# Redesigning a minibinder against a hydrogenase maturation protease

The target was a hydrogenase maturation protease from Heliobacterium.

Target sequence: MSRRCQPAPESELLILGLGNLLMGDDGLGVYAAEKLLPFRHPPKIDIVDGGTSLLFYLEQISRSRRLLVIDALLGNEPPGSLYRIDLDDISEGTDSFRTAHGIALSDVIALARSHTGFPSQVTIIGAEPLDCHPSIGLSPPVAAALPLLVEQVVHEIRIHCNQKENVLVRPVGTS

Starting minibinder sequence: MRRFLTLEEALREFFEPLRENRAKVLQIAKNPKRAFAGNLELFEKLLNFVIEIYEKRGYEPVFVVDEDTGDIIAVVFVEKQ

The predicted pose of the binder on its target:
Amino acid sequence: MSRRCQPAPESELLILGLGNLLMGDDGLGVYAAEKLLPFRHPPKIDIVDGGTSLLFYLEQISRSRRLLVIDALLGNEPPGSLYRIDLDDISEGTDSFRTAHGIALSDVIALARSHTGFPSQVTIIGAEPLDCHPSIGLSPPVAAALPLLVEQVVHEIRIHCNQKENVLVRPVGTS
Amino acid sequence: MRRFLTLEEALREFFEPLRENRAKVLQIAKNPKRAFAGNLELFEKLLNFVIEIYEKRGYEPVFVVDEDTGDIIAVVFVEKQ
Repeated sequence: MSRRCQPAPESELLILGLGNLLMGDDGLGVYAAEKLLPFRHPPKIDIVDGGTSLLFYLEQISRSRRLLVIDALLGNEPPGSLYRIDLDDISEGTDSFRTAHGIALSDVIALARSHTGFPSQVTIIGAEPLDCHPSIGLSPPVAAALPLLVEQVVHEIRIHCNQKENVLVRPVGTS
Repeated sequence: MRRFLTLEEALREFFEPLRENRAKVLQIAKNPKRAFAGNLELFEKLLNFVIEIYEKRGYEPVFVVDEDTGDIIAVVFVEKQ
């Protein structure tokens, strides 16, 4: 009897902030992860500041049922515009050069899935940058968007947890 | 010879190379201990591997550290000449 590589995941949802703190708005995912870390989160929800080192997290990504990536995203909208993208619903090429912090996000996910079958779902939440020239800190419109982006990530955590809470743990004895 | 700079020092020193894409940044994490979940041996091996690749390509590593913890949070790779 043989099975494909499907170990039990160590995490239900990994939230991975990506970015470069020396390049202005390109640091967005790092600041977002920093804002999320003080929150009390449900079990098996992991929040990681990944910087630009996406490949270094291959093992952790491969042991997470779902992945949520936070990054600056170029979509030709006004700076500070928020995006939510399900990676598996996108046909091609939108993530490679828009998240260019090393090996493309899709390549790392394909590697992880080839080893474990996980993550089974990937969501990207981000904001349109104003300026990614060398500087420390977020531009005013992106800084203004950061709390809203964090709220959207918290919303994703709640949806994930409510899906688990919607599993029938109640007995049929509704009396 | 290893150079260690704060984030602000690295920005000041490497502003022009960063703007001109002549420097590359491997940002690790603001809190590396949390990011690697206690597998520091694997982290160090991966970091050394990346440093060797960039050195063979003519780059010099400069380490960026957190002022409070002394932890390495990034490496700036700068062209040697």

Every structure and binding outcome here came from computation, and none was measured in an experiment.

1. With serine in place of the binder's Ala29, lysine in place of Ala37 and leucine in place of Phe43, the predicted hold on the target tightened greatly. The starting design had no reliable placement, but this variant did. Ser29 hydrogen-bonded to the backbone of target Asp49, Lys37 formed a salt bridge with target Asp46, and Leu43 rested against target Phe56. Each pairing made chemical sense, though none could be credited alone. This became the reference, the design to beat.

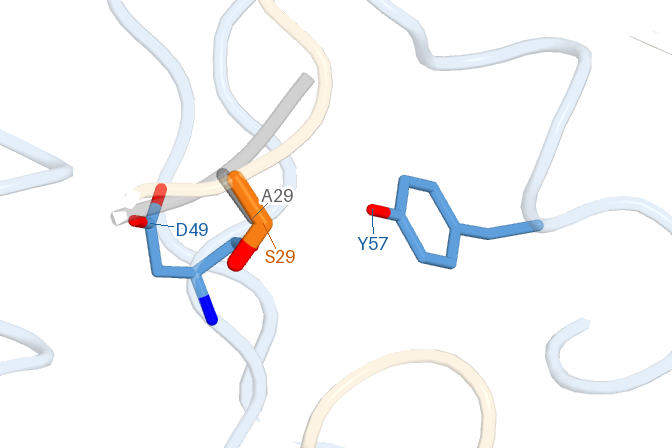
Serine in place of Ala29 near target Asp49 and Tyr57, with the old side chain gray, the new one orange and target residues blue. Throughout, dashed lines are the polar contacts of just the one model drawn; the discussion ignores those that don't recur across predictions.

2. I'd call glycine in place of Ala10, lysine in place of Leu18 and methionine in place of Leu46 a heavy loser for predicted binding. The binder no longer settled into a dependable position. Its Leu18 had lain against target Leu22, Met23 and Pro134, a greasy patch ill suited to a charge. Glycine could also have loosened the first helix, and methionine altered a contact with target Phe56, so the blame stayed shared.

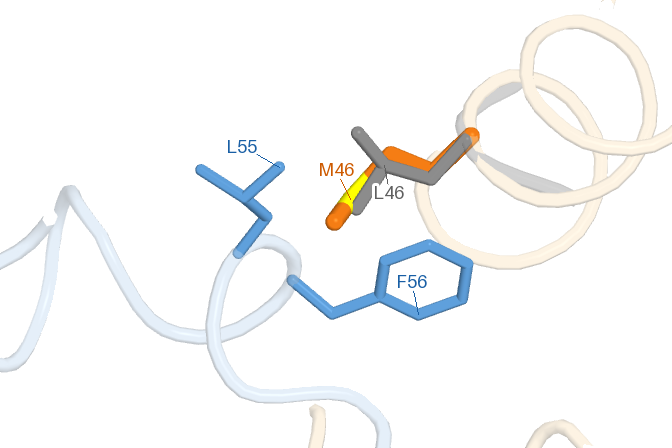
Methionine in place of Leu46, overlaid on the earlier pose beside target Leu55 and Phe56.

3. Predicted binding with tryptophan in place of Leu46 was far worse than that of the reference. The new ring still touched target Phe56, but binder Leu26 lost that contact, and binder Gln27 and Ile28 lost hydrogen bonds to target Gly19 and Tyr57. The extra bulk probably nudged the neighboring segment out of position.

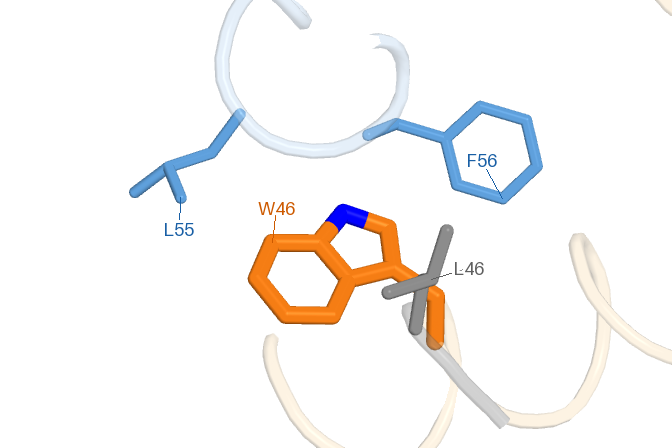
Tryptophan in place of Leu46, with target Leu55 and Phe56.

4. The modelled consequence of phenylalanine in place of Leu11 was severely weakened binding. Leucine had nestled from the binder's first helix against target Pro134, Ser135 and Ile136, and the variant could not be placed with confidence. Both side chains are hydrophobic, so this loop seemed to care about size and shape too.

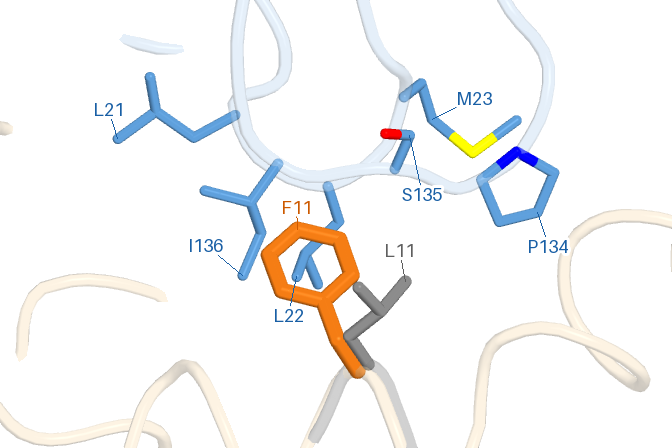
Phenylalanine in place of Leu11, overlaid on the earlier pose with target Leu21 to Met23 and Pro134 to Ile136.

5. With phenylalanine in place of Leu7, isoleucine in place of Leu26 and leucine in place of Arg34, predicted affinity was much lower than the reference's. No convincing pose remained. Binder Leu7 had met target Leu21, Leu22 and Ile136, Leu26 had met target Ser53 and Phe56, and Arg34 had leaned on target Leu37. Three contact sites were reshaped at once, and any could have been responsible.

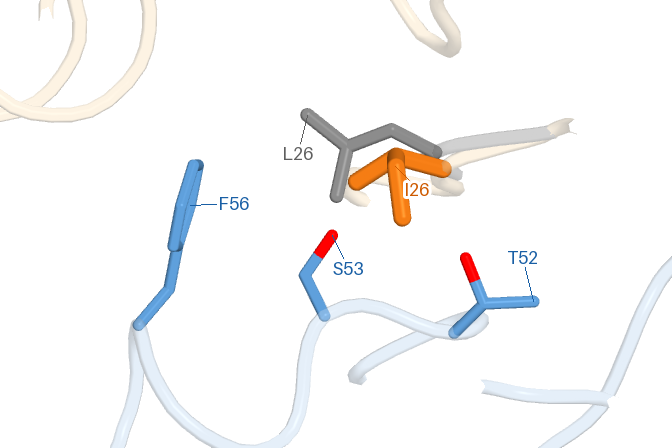
Isoleucine in place of Leu26, overlaid on the earlier pose near target Thr52, Ser53 and Phe56.

6. With glutamine in place of Glu8 and aspartate in place of Lys37, the computed grip loosened sharply. The binder's position became uncertain. Its Lys37 had paired with target Asp46, so the change set one negative charge opposite another. That was the likelier culprit, although binder Glu8 had also touched target Ile136.

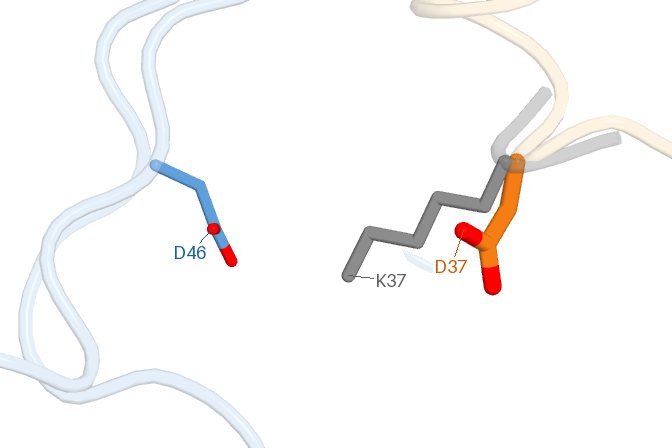
Aspartate in place of Lys37, overlaid on the earlier pose next to target Asp46.

7. I'd call isoleucine in place of Val25 a big loser for modelled binding. Valine had sat on a binder strand against target Asn20 and Leu22, with its backbone hydrogen-bonded to target Thr52. One added carbon left no trustworthy pose, suggesting a fit too snug to accept more bulk.

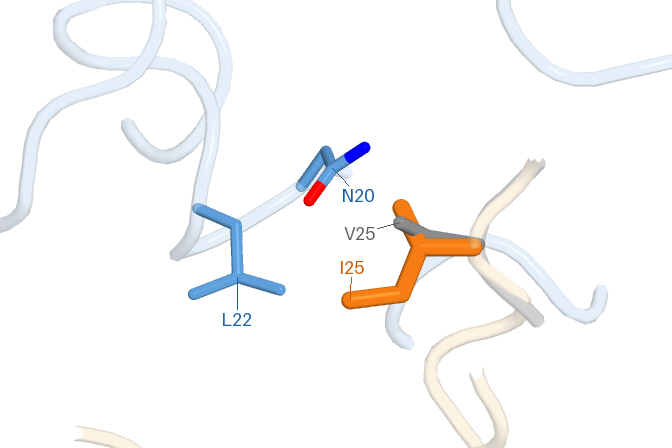
Isoleucine in place of Val25, overlaid on the earlier pose with target Asn20 and Leu22.

8. Predicted binding with alanine in place of Phe15 was far better than that of the reference. The binder's ring had pressed on target Pro134, whereas alanine only grazed it, so added contact did not explain the gain. Perhaps the ring had kept the first helix from seating well. This variant became the reference.

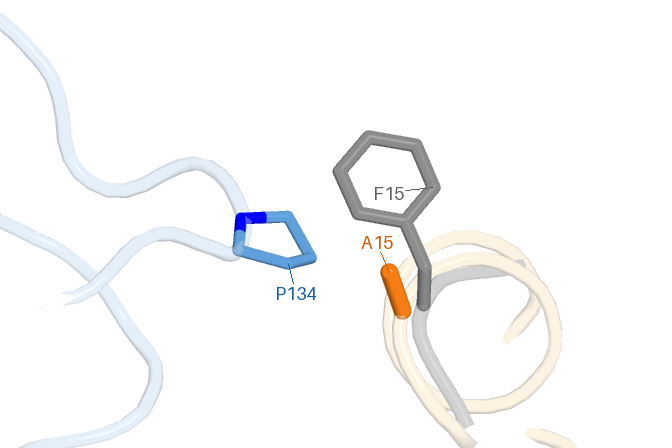
Alanine in place of Phe15, beside target Pro134.

9. The expected consequence of valine in place of Leu18, glycine in place of Gln27 and leucine in place of Ile28 was greatly weakened binding. No firm pose emerged. Binder Gln27 had been a hub, hydrogen-bonding to the backbone of target Gly19 and Leu21 while its own backbone paired with target Thr52 and Ser53. Glycine removed the side chain and probably made the strand floppier. Still, binder Leu18 had touched target Leu22 and Met23, and the Ile28 backbone had bonded to target Tyr57, so the cause was not isolated.

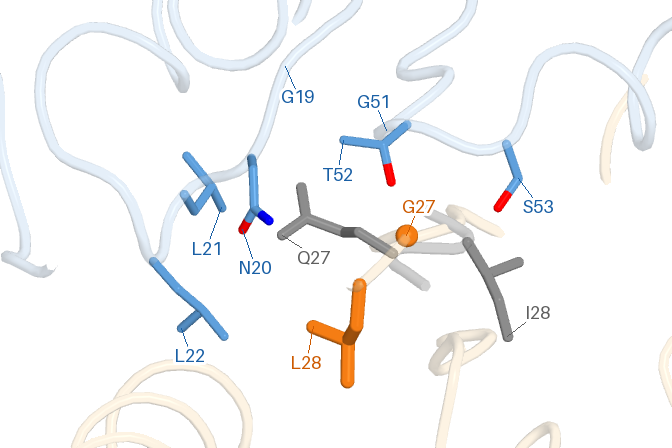
Glycine in place of Gln27 and leucine in place of Ile28, with target Gly19 to Leu22 and Gly51 to Ser53.

10. With leucine in place of both Ala15 and Gln27, the variant's predicted affinity fell far below the reference's. Again the binder found no secure placement. Leucine is about as large as glutamine but has no amide to bond with the target's backbone, which pointed to a need for polar chemistry at position 27. The added bulk near target Pro134 may also have mattered.

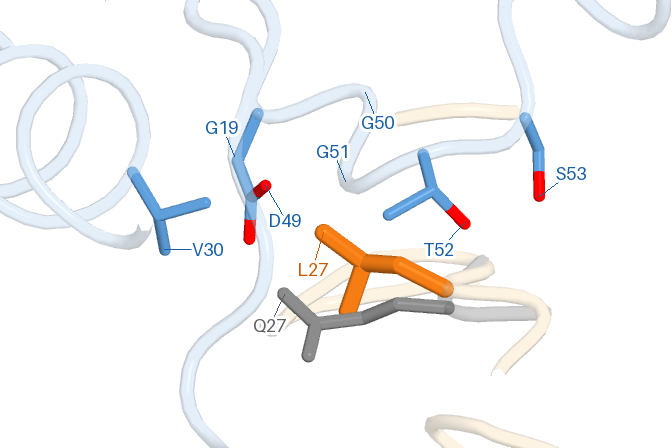
Leucine in place of Gln27, overlaid on the earlier pose among target Gly19, Val30 and Asp49 to Ser53.

11. With lysine in place of Ala15, leucine in place of Lys30 and lysine in place of Asp68, the predicted hold loosened. Binder Leu30 kept the packing on target Leu21, Val30 and Glu34 but could not keep the salt bridge to Glu34, a plausible cause. Binder Arg34 also lost its hydrogen bond to the backbone of target Ile47. The new Lys15 lay against target Pro134, while position 68 had no lasting target contact either way.

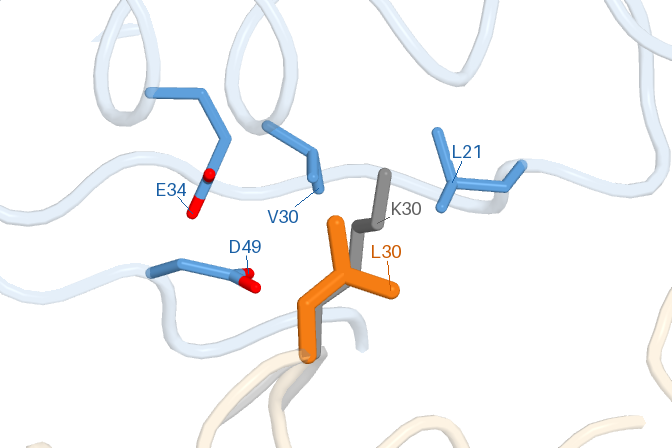
Leucine in place of Lys30, with target Leu21, Val30, Glu34 and Asp49.

12. I'd call glutamate in place of Lys24 and leucine in place of Ile28 a winner for predicted binding. Neither residue at binder position 24 stayed in touch with the target. Position 28 traded a backbone hydrogen bond to target Tyr57 for packing on target Phe56, a natural partner for leucine. Binder Gln27 gained contact with target Asn20 but lost its bond to Gly19, while binder Leu18 and Leu26 drew away from target Leu22 and Phe56, respectively. The new packing may have helped, though neither change was tested alone. This became the reference.

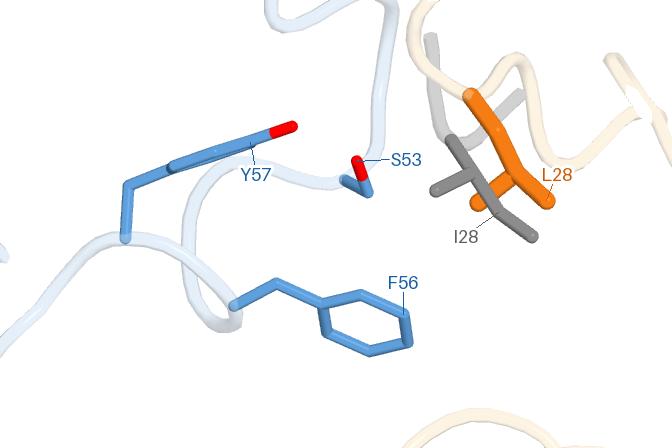
Leucine in place of Ile28, near target Ser53, Phe56 and Tyr57.

13. Modelled binding with glutamine in place of Leu47 was roughly on par with that of the reference. Both side chains only brushed target Phe56 from the binder's third helix, so this position was probably too peripheral for polarity to matter. The change was not kept.

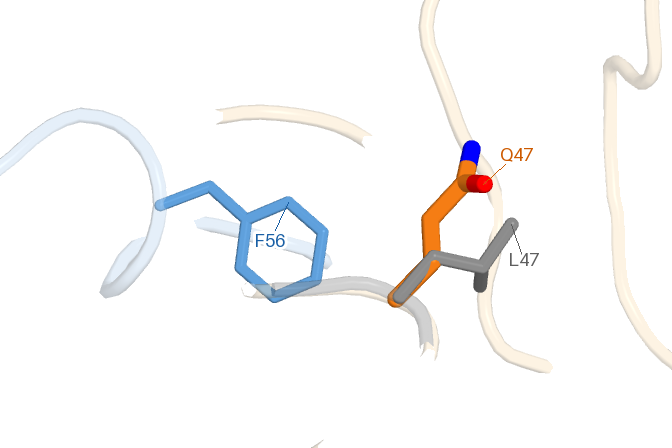
Glutamine in place of Leu47, beside target Phe56.

14. The predicted consequence of lysine in place of Ala15, this time alone, was essentially preserved binding. Like alanine, it scarcely reached target Pro134. Position 15 therefore did not need to be tiny, perhaps because a flexible chain can turn toward water. This also made Lys15 a less likely cause of the loss in variant 11. The reference kept alanine.

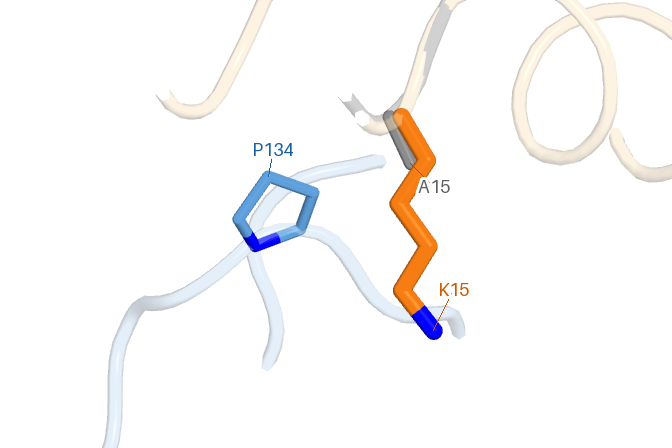
Lysine in place of Ala15, beside target Pro134.

15. With aspartate in place of Ala10, phenylalanine in place of Leu11 and phenylalanine in place of Leu26, expected affinity was much lower than the reference's. Yet several contacts appeared: binder Phe11 and Phe14 reached target Leu22, Phe26 reached target Phe56, and binder residues 28 and 29 gained hydrogen bonds. Meanwhile binder Asp10 lost alanine's light touch on target Leu22, Glu8 left target Ile136, and Gln27 left target Asn20. The contacts gave no clear explanation, though Phe11 was suspect after variant 4.

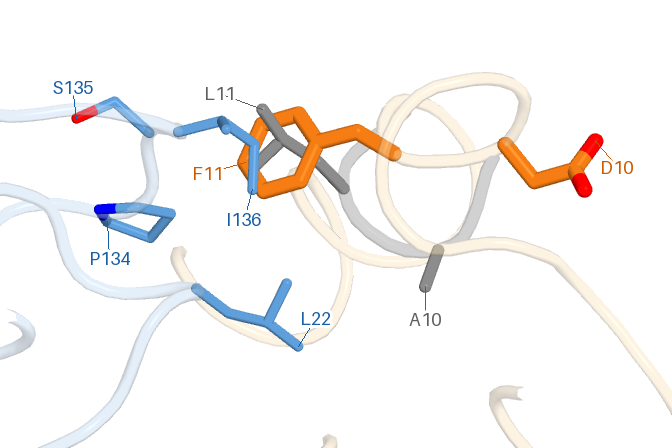
Phenylalanine in place of Leu11 and aspartate in place of Ala10, with target Leu22 and Pro134 to Ile136.

16. With histidine in place of Ser29, the computed hold slackened dramatically. Both binder residues touched target Asp49, but only serine hydrogen-bonded to it. Its short hydroxyl apparently had a geometry that the larger ring could not reproduce.

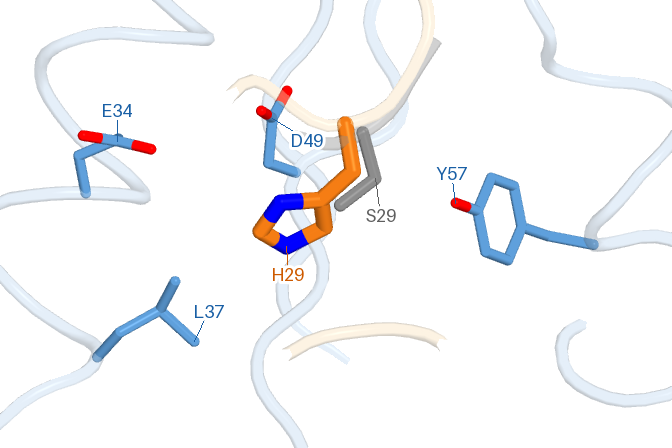
Histidine in place of Ser29, with target Glu34, Leu37, Asp49 and Tyr57.

The best design overall was variant 12, which carried Ala15, Glu24, Leu28, Ser29, Lys37 and Leu43. It had a confidently modelled interface and was predicted to bind far better than the start.

Final sequence: MRRFLTLEEALREFAEPLRENRAEVLQLSKNPKRAFKGNLELLEKLLNFVIEIYEKRGYEPVFVVDEDTGDIIAVVFVEKQ

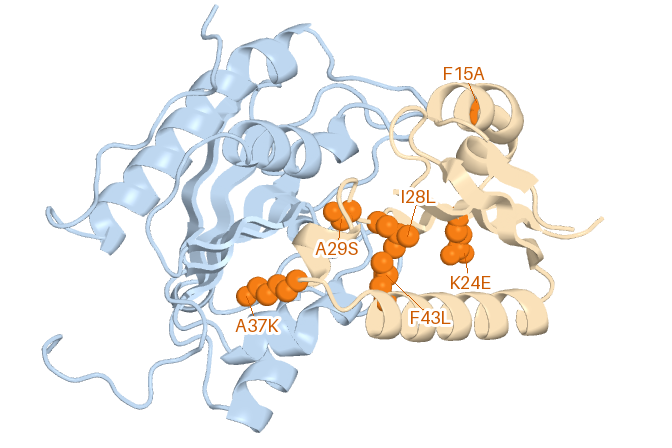
The whole final complex, with the target pale blue, the binder pale orange and side chains that differ from the start as orange spheres.

For this target, the predictions favored a snug central strand, with binder Val25 against target Asn20 and Leu22, and Gln27 hydrogen-bonding to target Leu21, Thr52 and Ser53. They favored polar partners for the target's acids: binder Ser29 for Asp49, Lys30 for Glu34 and Lys37 for Asp46. Binder Arg34 added a bond to the backbone of target Ile47.

On either side, the favored surfaces were mostly hydrophobic. Binder leucines 7, 11 and 18 covered target Leu21 to Met23 and Pro134 to Ile136, while binder Leu28, Phe36, Leu43, Leu46 and Val50 gathered around target Phe56. Binder position 15 accepted alanine or lysine, and position 47 leucine or glutamine.

Single changes argued most clearly against phenylalanine at binder positions 11 and 15, isoleucine at 25, histidine at 29 and tryptophan at 46. Combined changes suggested avoiding the loss of Gln27 or of either salt-bridging lysine. Overall, the predictions favored close fit and matched polar groups over extra bulk.